Binder mutations at the exposed strand of a thioesterase domain

The target, a thioesterase domain-containing protein, poses a mixed chemical problem. An exposed β-strand needs backbone hydrogen-bond partners, the aromatic side chains beside it offer a surface to bury, and charged groups border both. A binder has to accommodate all of these at once.

Target sequence: MNKQSTAKPFTWPLRVYYEDTDAQGLVYYANYFKFMERARTEWLRSLGVEQDVLLYEQRRLFVVIKTSCEFLVPAKFNDEIVATAALSDLSRATFAMEQNIFRNNLDGELLCRGTTKAAFLNADTLRPIRVPADLFEDSKS

Starting minibinder, 77 residues: MSDEYKFKVEIEADPKLQITASDIVDINRQQALEIVKSDGEAVELLVNYKNGHGSSIVRLKVTPLTDNKDFLKFFLR

All structures here are predictions, and every effect on binding is computed from their interfaces rather than measured.

In the starting design, the binder's first strand pairs with the target strand from I65 to F71. The binder's V9 and I11 reach toward target aromatic rings, its Y5 lies just before the paired segment, and its two helices approach target Y28 and Y29.

1. K to R at position 8, with D to M at position 26, comes out about level with the starting design in the prediction. On the binder's first strand, R8 keeps the lysine's contact with target E70 and adds a salt bridge. In its first helix, M26 rests against target Y28, which the aspartate only grazes. These additions bring no clear benefit, and the starting design remains the best design so far.

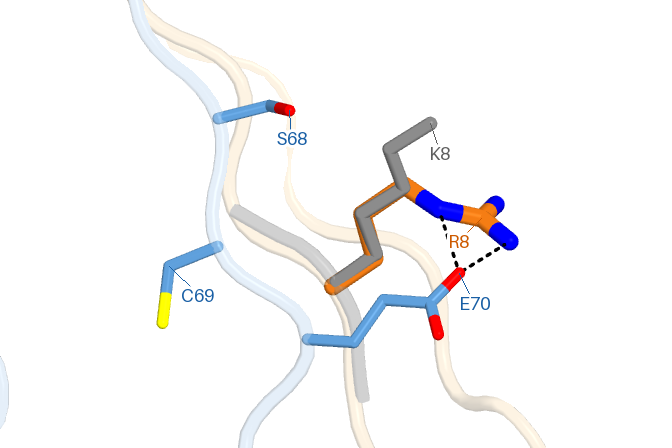
K to R at position 8, with the old side chain in gray, the new one in orange and target S68, C69 and E70 in blue. Here and below, any dashes link polar atoms that lie close in one sampled model; the text goes by what most predictions agree on, which may be fewer bonds.

2. F to W at position 7 gives a poorer predicted binder and is not kept. This strand residue retains its backbone hydrogen bond with target F71 but no longer packs against it. Binder Y5 also loses its hydrogen bond to target Y32 and its contact with target F71 and L72. The larger indole may fit this space less well than a phenyl ring.

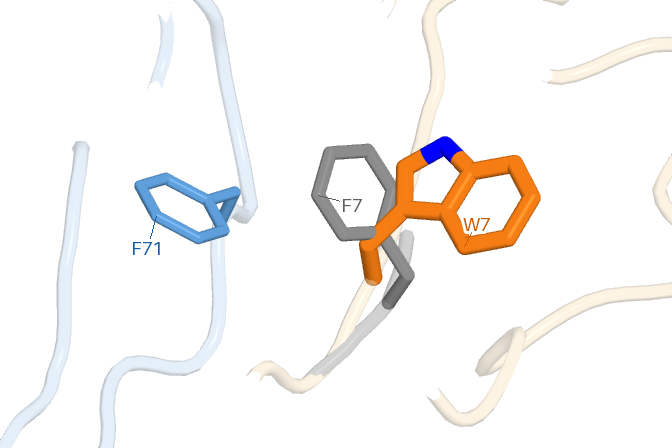
F to W at position 7, beside target F71.

3. With D to I at position 26 and L to H at position 65, the variant falls far behind in the prediction, and both are dropped. Binder position 26 stays peripheral to target Y28 and A30. The binder's loop residue L65 leans against target E70, whereas histidine finds no lasting partner. That lost packing is a plausible cause, though neither mutation is tested alone.

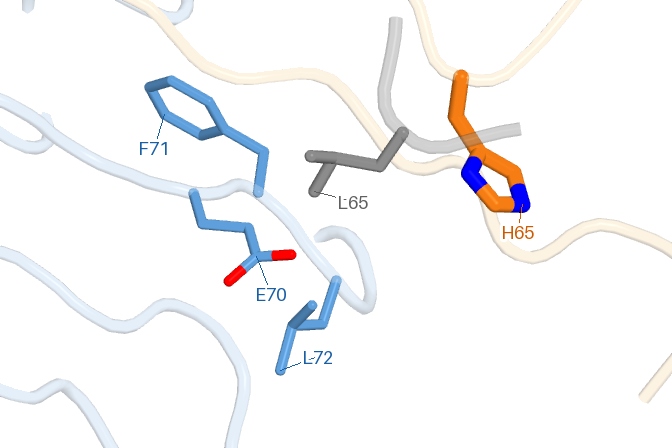
L to H at position 65, with target E70, F71 and L72.

4. K to E at position 6 makes a much poorer predicted binder than the starting design. The lysine, at the start of the binder's strand, donates a hydrogen bond to the backbone of target L72. Glutamate cannot act as that donor and hardly reaches the target, which may explain the decline. Binder V9 also loses contact with target Y29, while binder F74 gains some aromatic packing.

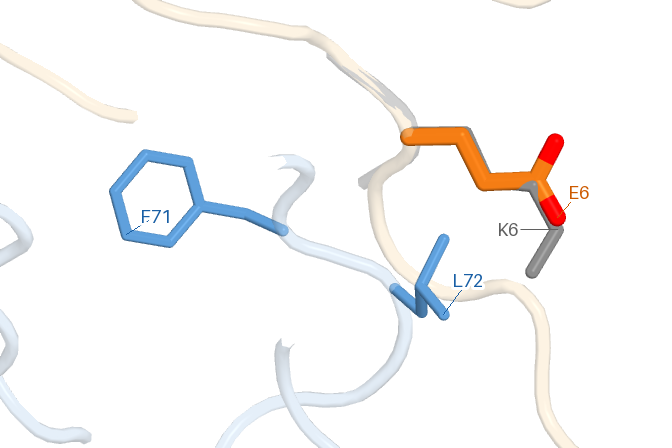
K to E at position 6, near target F71 and L72.

5. K to I at position 6, paired with E to I at position 12, comes out behind in the prediction and is set aside. Binder I6 trades the hydrogen bond for nonpolar contact with target L72. Farther along the strand, I12 largely gives up the glutamate's contact with target K66. The result again fits a preference for a donor at position 6, but either mutation could contribute.

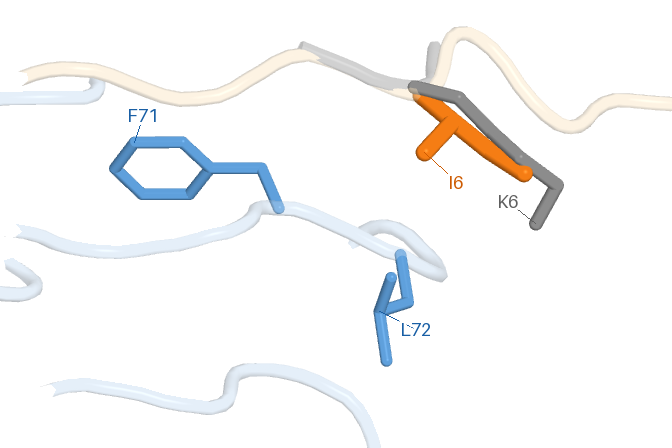
K to I at position 6, near target F71 and L72.

6. Changing K to I at position 16 and L to T at position 76 yields a poorer predicted binder, so the starting design stays. Both are binder loop residues with only glancing contacts before and after, the first with target L126 and the second with target D22 and Y28. Binder Y5 loses target Y32, F71 and L72 and meets target L26, but the contacts at the mutated sites do not explain the result.

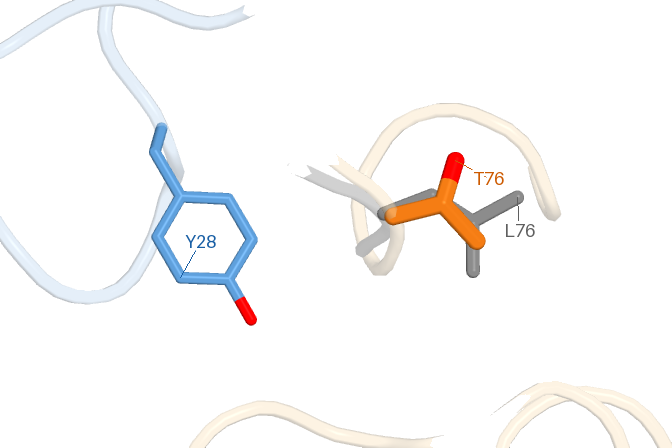
L to T at position 76, beside target Y28.

7. A to D at position 13 comes out behind the starting design in the prediction. The alanine, at the far end of the binder's paired strand, shares a backbone hydrogen bond with target I65, and that bond disappears with aspartate. Aspartate is a poor strand former, and its charge would lie near a hydrophobic residue, so it probably frays the pairing.

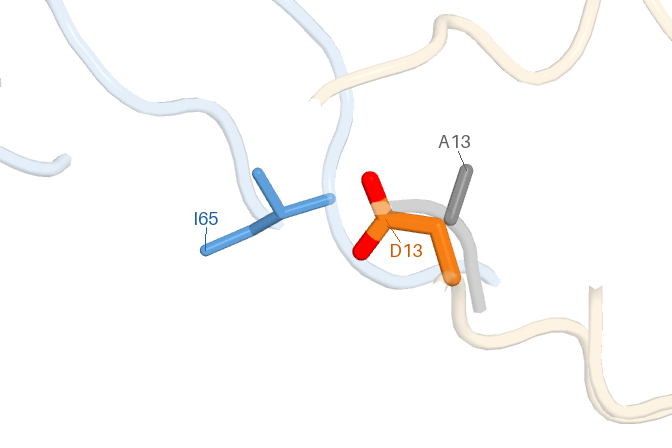
A to D at position 13, beside target I65.

8. On its own, K to I at position 16 leaves predicted binding about unchanged and is not carried forward. This loop residue loses its faint contact with target L126, and binder Q18 also parts from that leucine, apparently at little cost. The decline in variant 6 therefore more likely comes from the threonine at position 76, or from the combination.

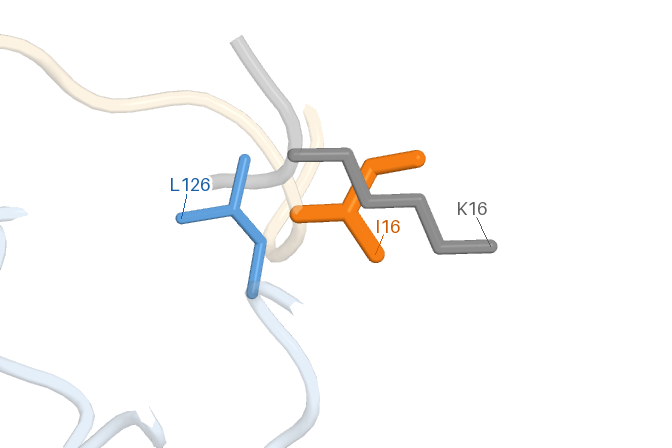
K to I at position 16, with target L126.

9. V to L at position 9 and I to Y at position 11 together make a poorer predicted binder, and neither is kept. Both strand residues hold their backbone hydrogen bonds, and binder L9 still nestles among target Y29, F33 and F71. Binder Y11 keeps contact with target T67 but loses target F33. A long aromatic side chain may fit less well here than isoleucine, although the leucine could share the blame.

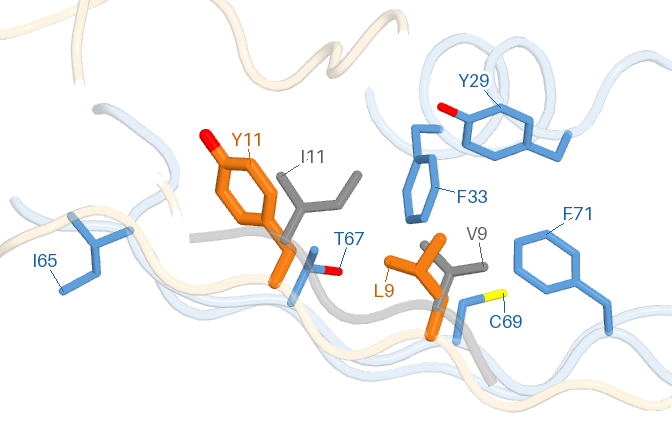
V to L at position 9 and I to Y at position 11, among target Y29, F33, I65, T67, C69 and F71.

10. The variant with V to A at position 9 and P to V at position 15 lands far behind the starting design in the prediction. Alanine preserves the backbone bond to target C69 but loses the valine's contact with target Y29, F33 and F71. In the following binder loop, V15 lacks the proline's contact with target I65. Reduced hydrophobic burial at either site or both is the likely cost.

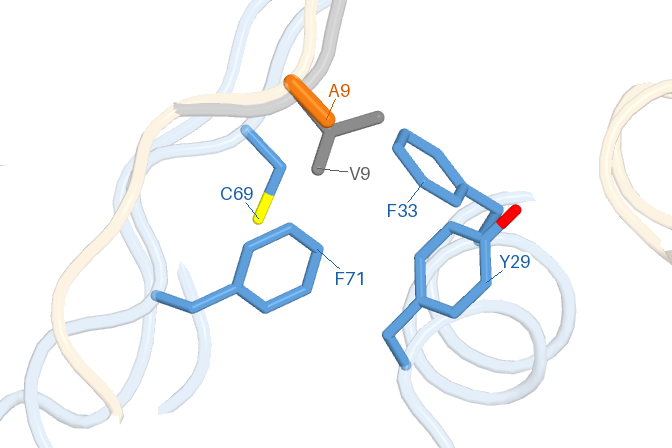
V to A at position 9, with target Y29, F33, C69 and F71.

11. I to F at position 11, with K to R at position 73, is a poorer predicted binder and is discarded. In the binder's second helix, R73 forms a hydrogen bond to target Q24, which the lysine simply lies against. Binder F11, like the earlier tyrosine, stays on target T67 and loses target F33. The repetition suggests that position 11 disfavors rings, but both come with a second mutation.

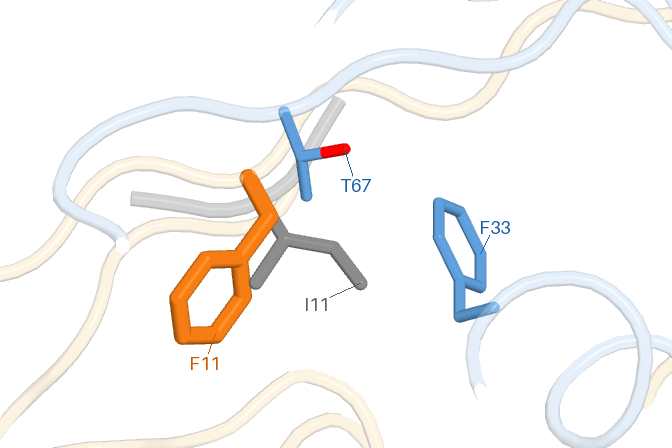
I to F at position 11, with target F33 and T67.

12. Combining E to R at position 12 with F to L at position 74 puts the variant behind the starting design in the prediction. Binder R12 has little contact with target K66, perhaps because both are positive. In the binder's second helix, the smaller L74 loses the phenylalanine's contact with target L26. The backbone of binder V25 also loses its hydrogen bond to target Y29. These effects cannot be separated.

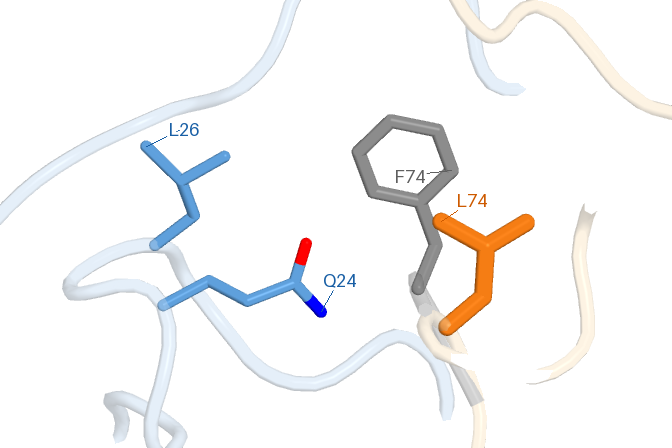
F to L at position 74, with target Q24 and L26.

13. R to E at position 77 comes out behind in the prediction, leaving the starting design in place. The binder's terminal arginine lies against target Y28 and close to the like charge of target K34. Glutamate removes that repulsion but only brushes target A23 and Y28, and binder V9 loses target Y29. The arginine's contact with the ring may be worth more than the charge relief.

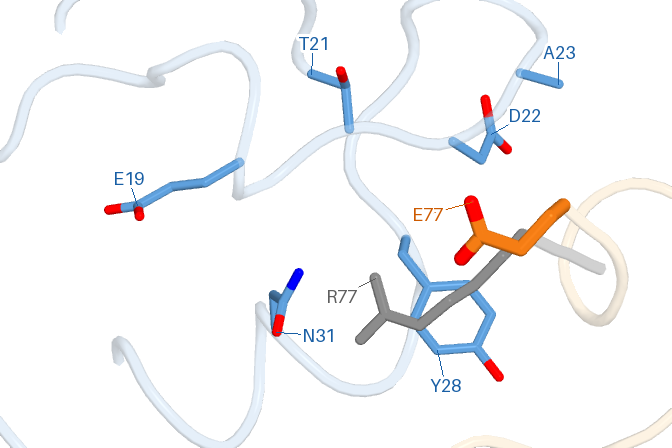
R to E at position 77, with target residues including D22, A23, Y28 and N31.

14. S to D at position 22 gives a better predicted binder and becomes the best design so far. The serine, in the binder's first helix, only skims target E37, whereas aspartate forms a salt bridge with target K34. Binder A21 now meets target F33 and K34, and binder F7 reaches target Y29, suggesting that the charge pair helps seat the binder. Binder Y5 loses its contacts with target Y32, F71 and L72, as it does in several poorer variants, so that loss alone does not decide an outcome.

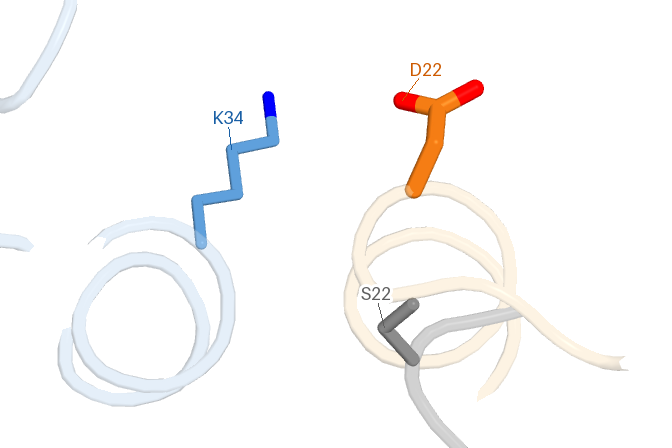
S to D at position 22, beside target K34, with the old binder laid onto the new pose.

15. K to R at position 16, added to the design carrying D22, comes out far behind it in the prediction and is dropped. Either side chain only grazes target L126, yet the binder's pose shifts. Binder F7, Q18 and A21 lose target Y29, V63 and F33 respectively, while other contacts form, including binder Q18 with target L126. The rearrangement may account for the decline, but the local contacts do not show why arginine prompts it.

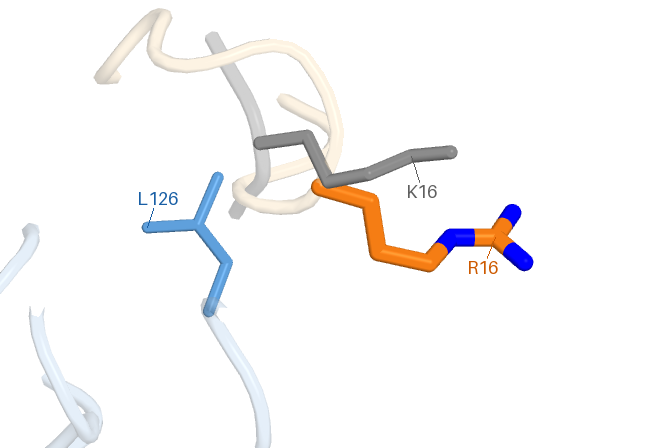
K to R at position 16, with target L126.

16. S to D at position 55 and F to W at position 71, also added to the design carrying D22, make a much better predicted binder, and both are kept. Neither position, in the binder's third strand and second helix respectively, has a lasting target contact before or after. Binder Y5, however, gains a hydrogen bond to the backbone of target V27 and settles against target Y29 and Y32. Binder K6 and I11 lose their packing with target L72 and F33 respectively. The mutations probably act indirectly through the binder's own structure, and neither can be credited alone.

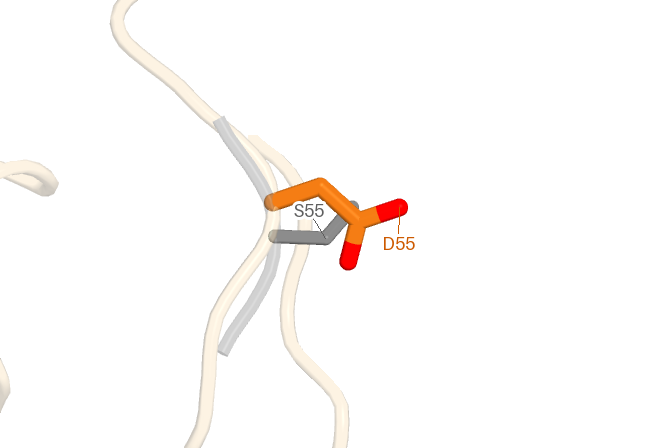
S to D at position 55, with no target residue close enough to be drawn.

The best design overall is variant 16, which carries S to D at position 22, S to D at position 55 and F to W at position 71. It comes out far ahead of the start in the prediction, and its interface is modelled with confidence.

Final sequence: MSDEYKFKVEIEADPKLQITADDIVDINRQQALEIVKSDGEAVELLVNYKNGHGDSIVRLKVTPLTDNKDWLKFFLR

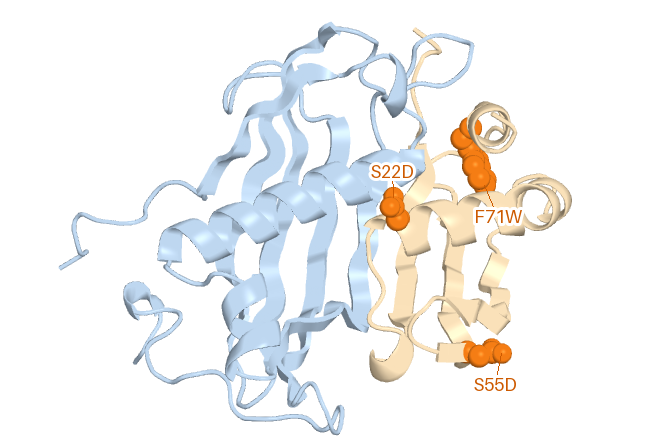
The whole final complex, with the target in pale blue, the binder in pale orange and the side chains that differ from the start as orange spheres.

The predictions favor a binder strand whose backbone pairs with target I65, T67, C69 and F71, with hydrophobic side chains covering the neighboring rings. On the binder, that means phenylalanine at position 7, valine at 9 and alanine at 13. Isoleucine appears preferable to a ring at 11, although the final design does without its contact with target F33. Ahead of the strand, tyrosine at 5 combines aromatic packing with hydrogen bonding, and lysine fares best of the residues tried at 6.

In the binder's first helix, the predictions favor aspartate at 22 opposite target K34, with nonpolar residues at 21, 24 and 25 lying along the target helix. Aspartate at 55 and tryptophan at 71 are supported only as a pair. The single mutations to avoid are glutamate at 6 or 77, tryptophan at 7, aspartate at 13 and arginine at 16. Paired mutations also argue, less directly, against shrinking position 9 or giving up the binder's E12, P15, L65, F74 or L76.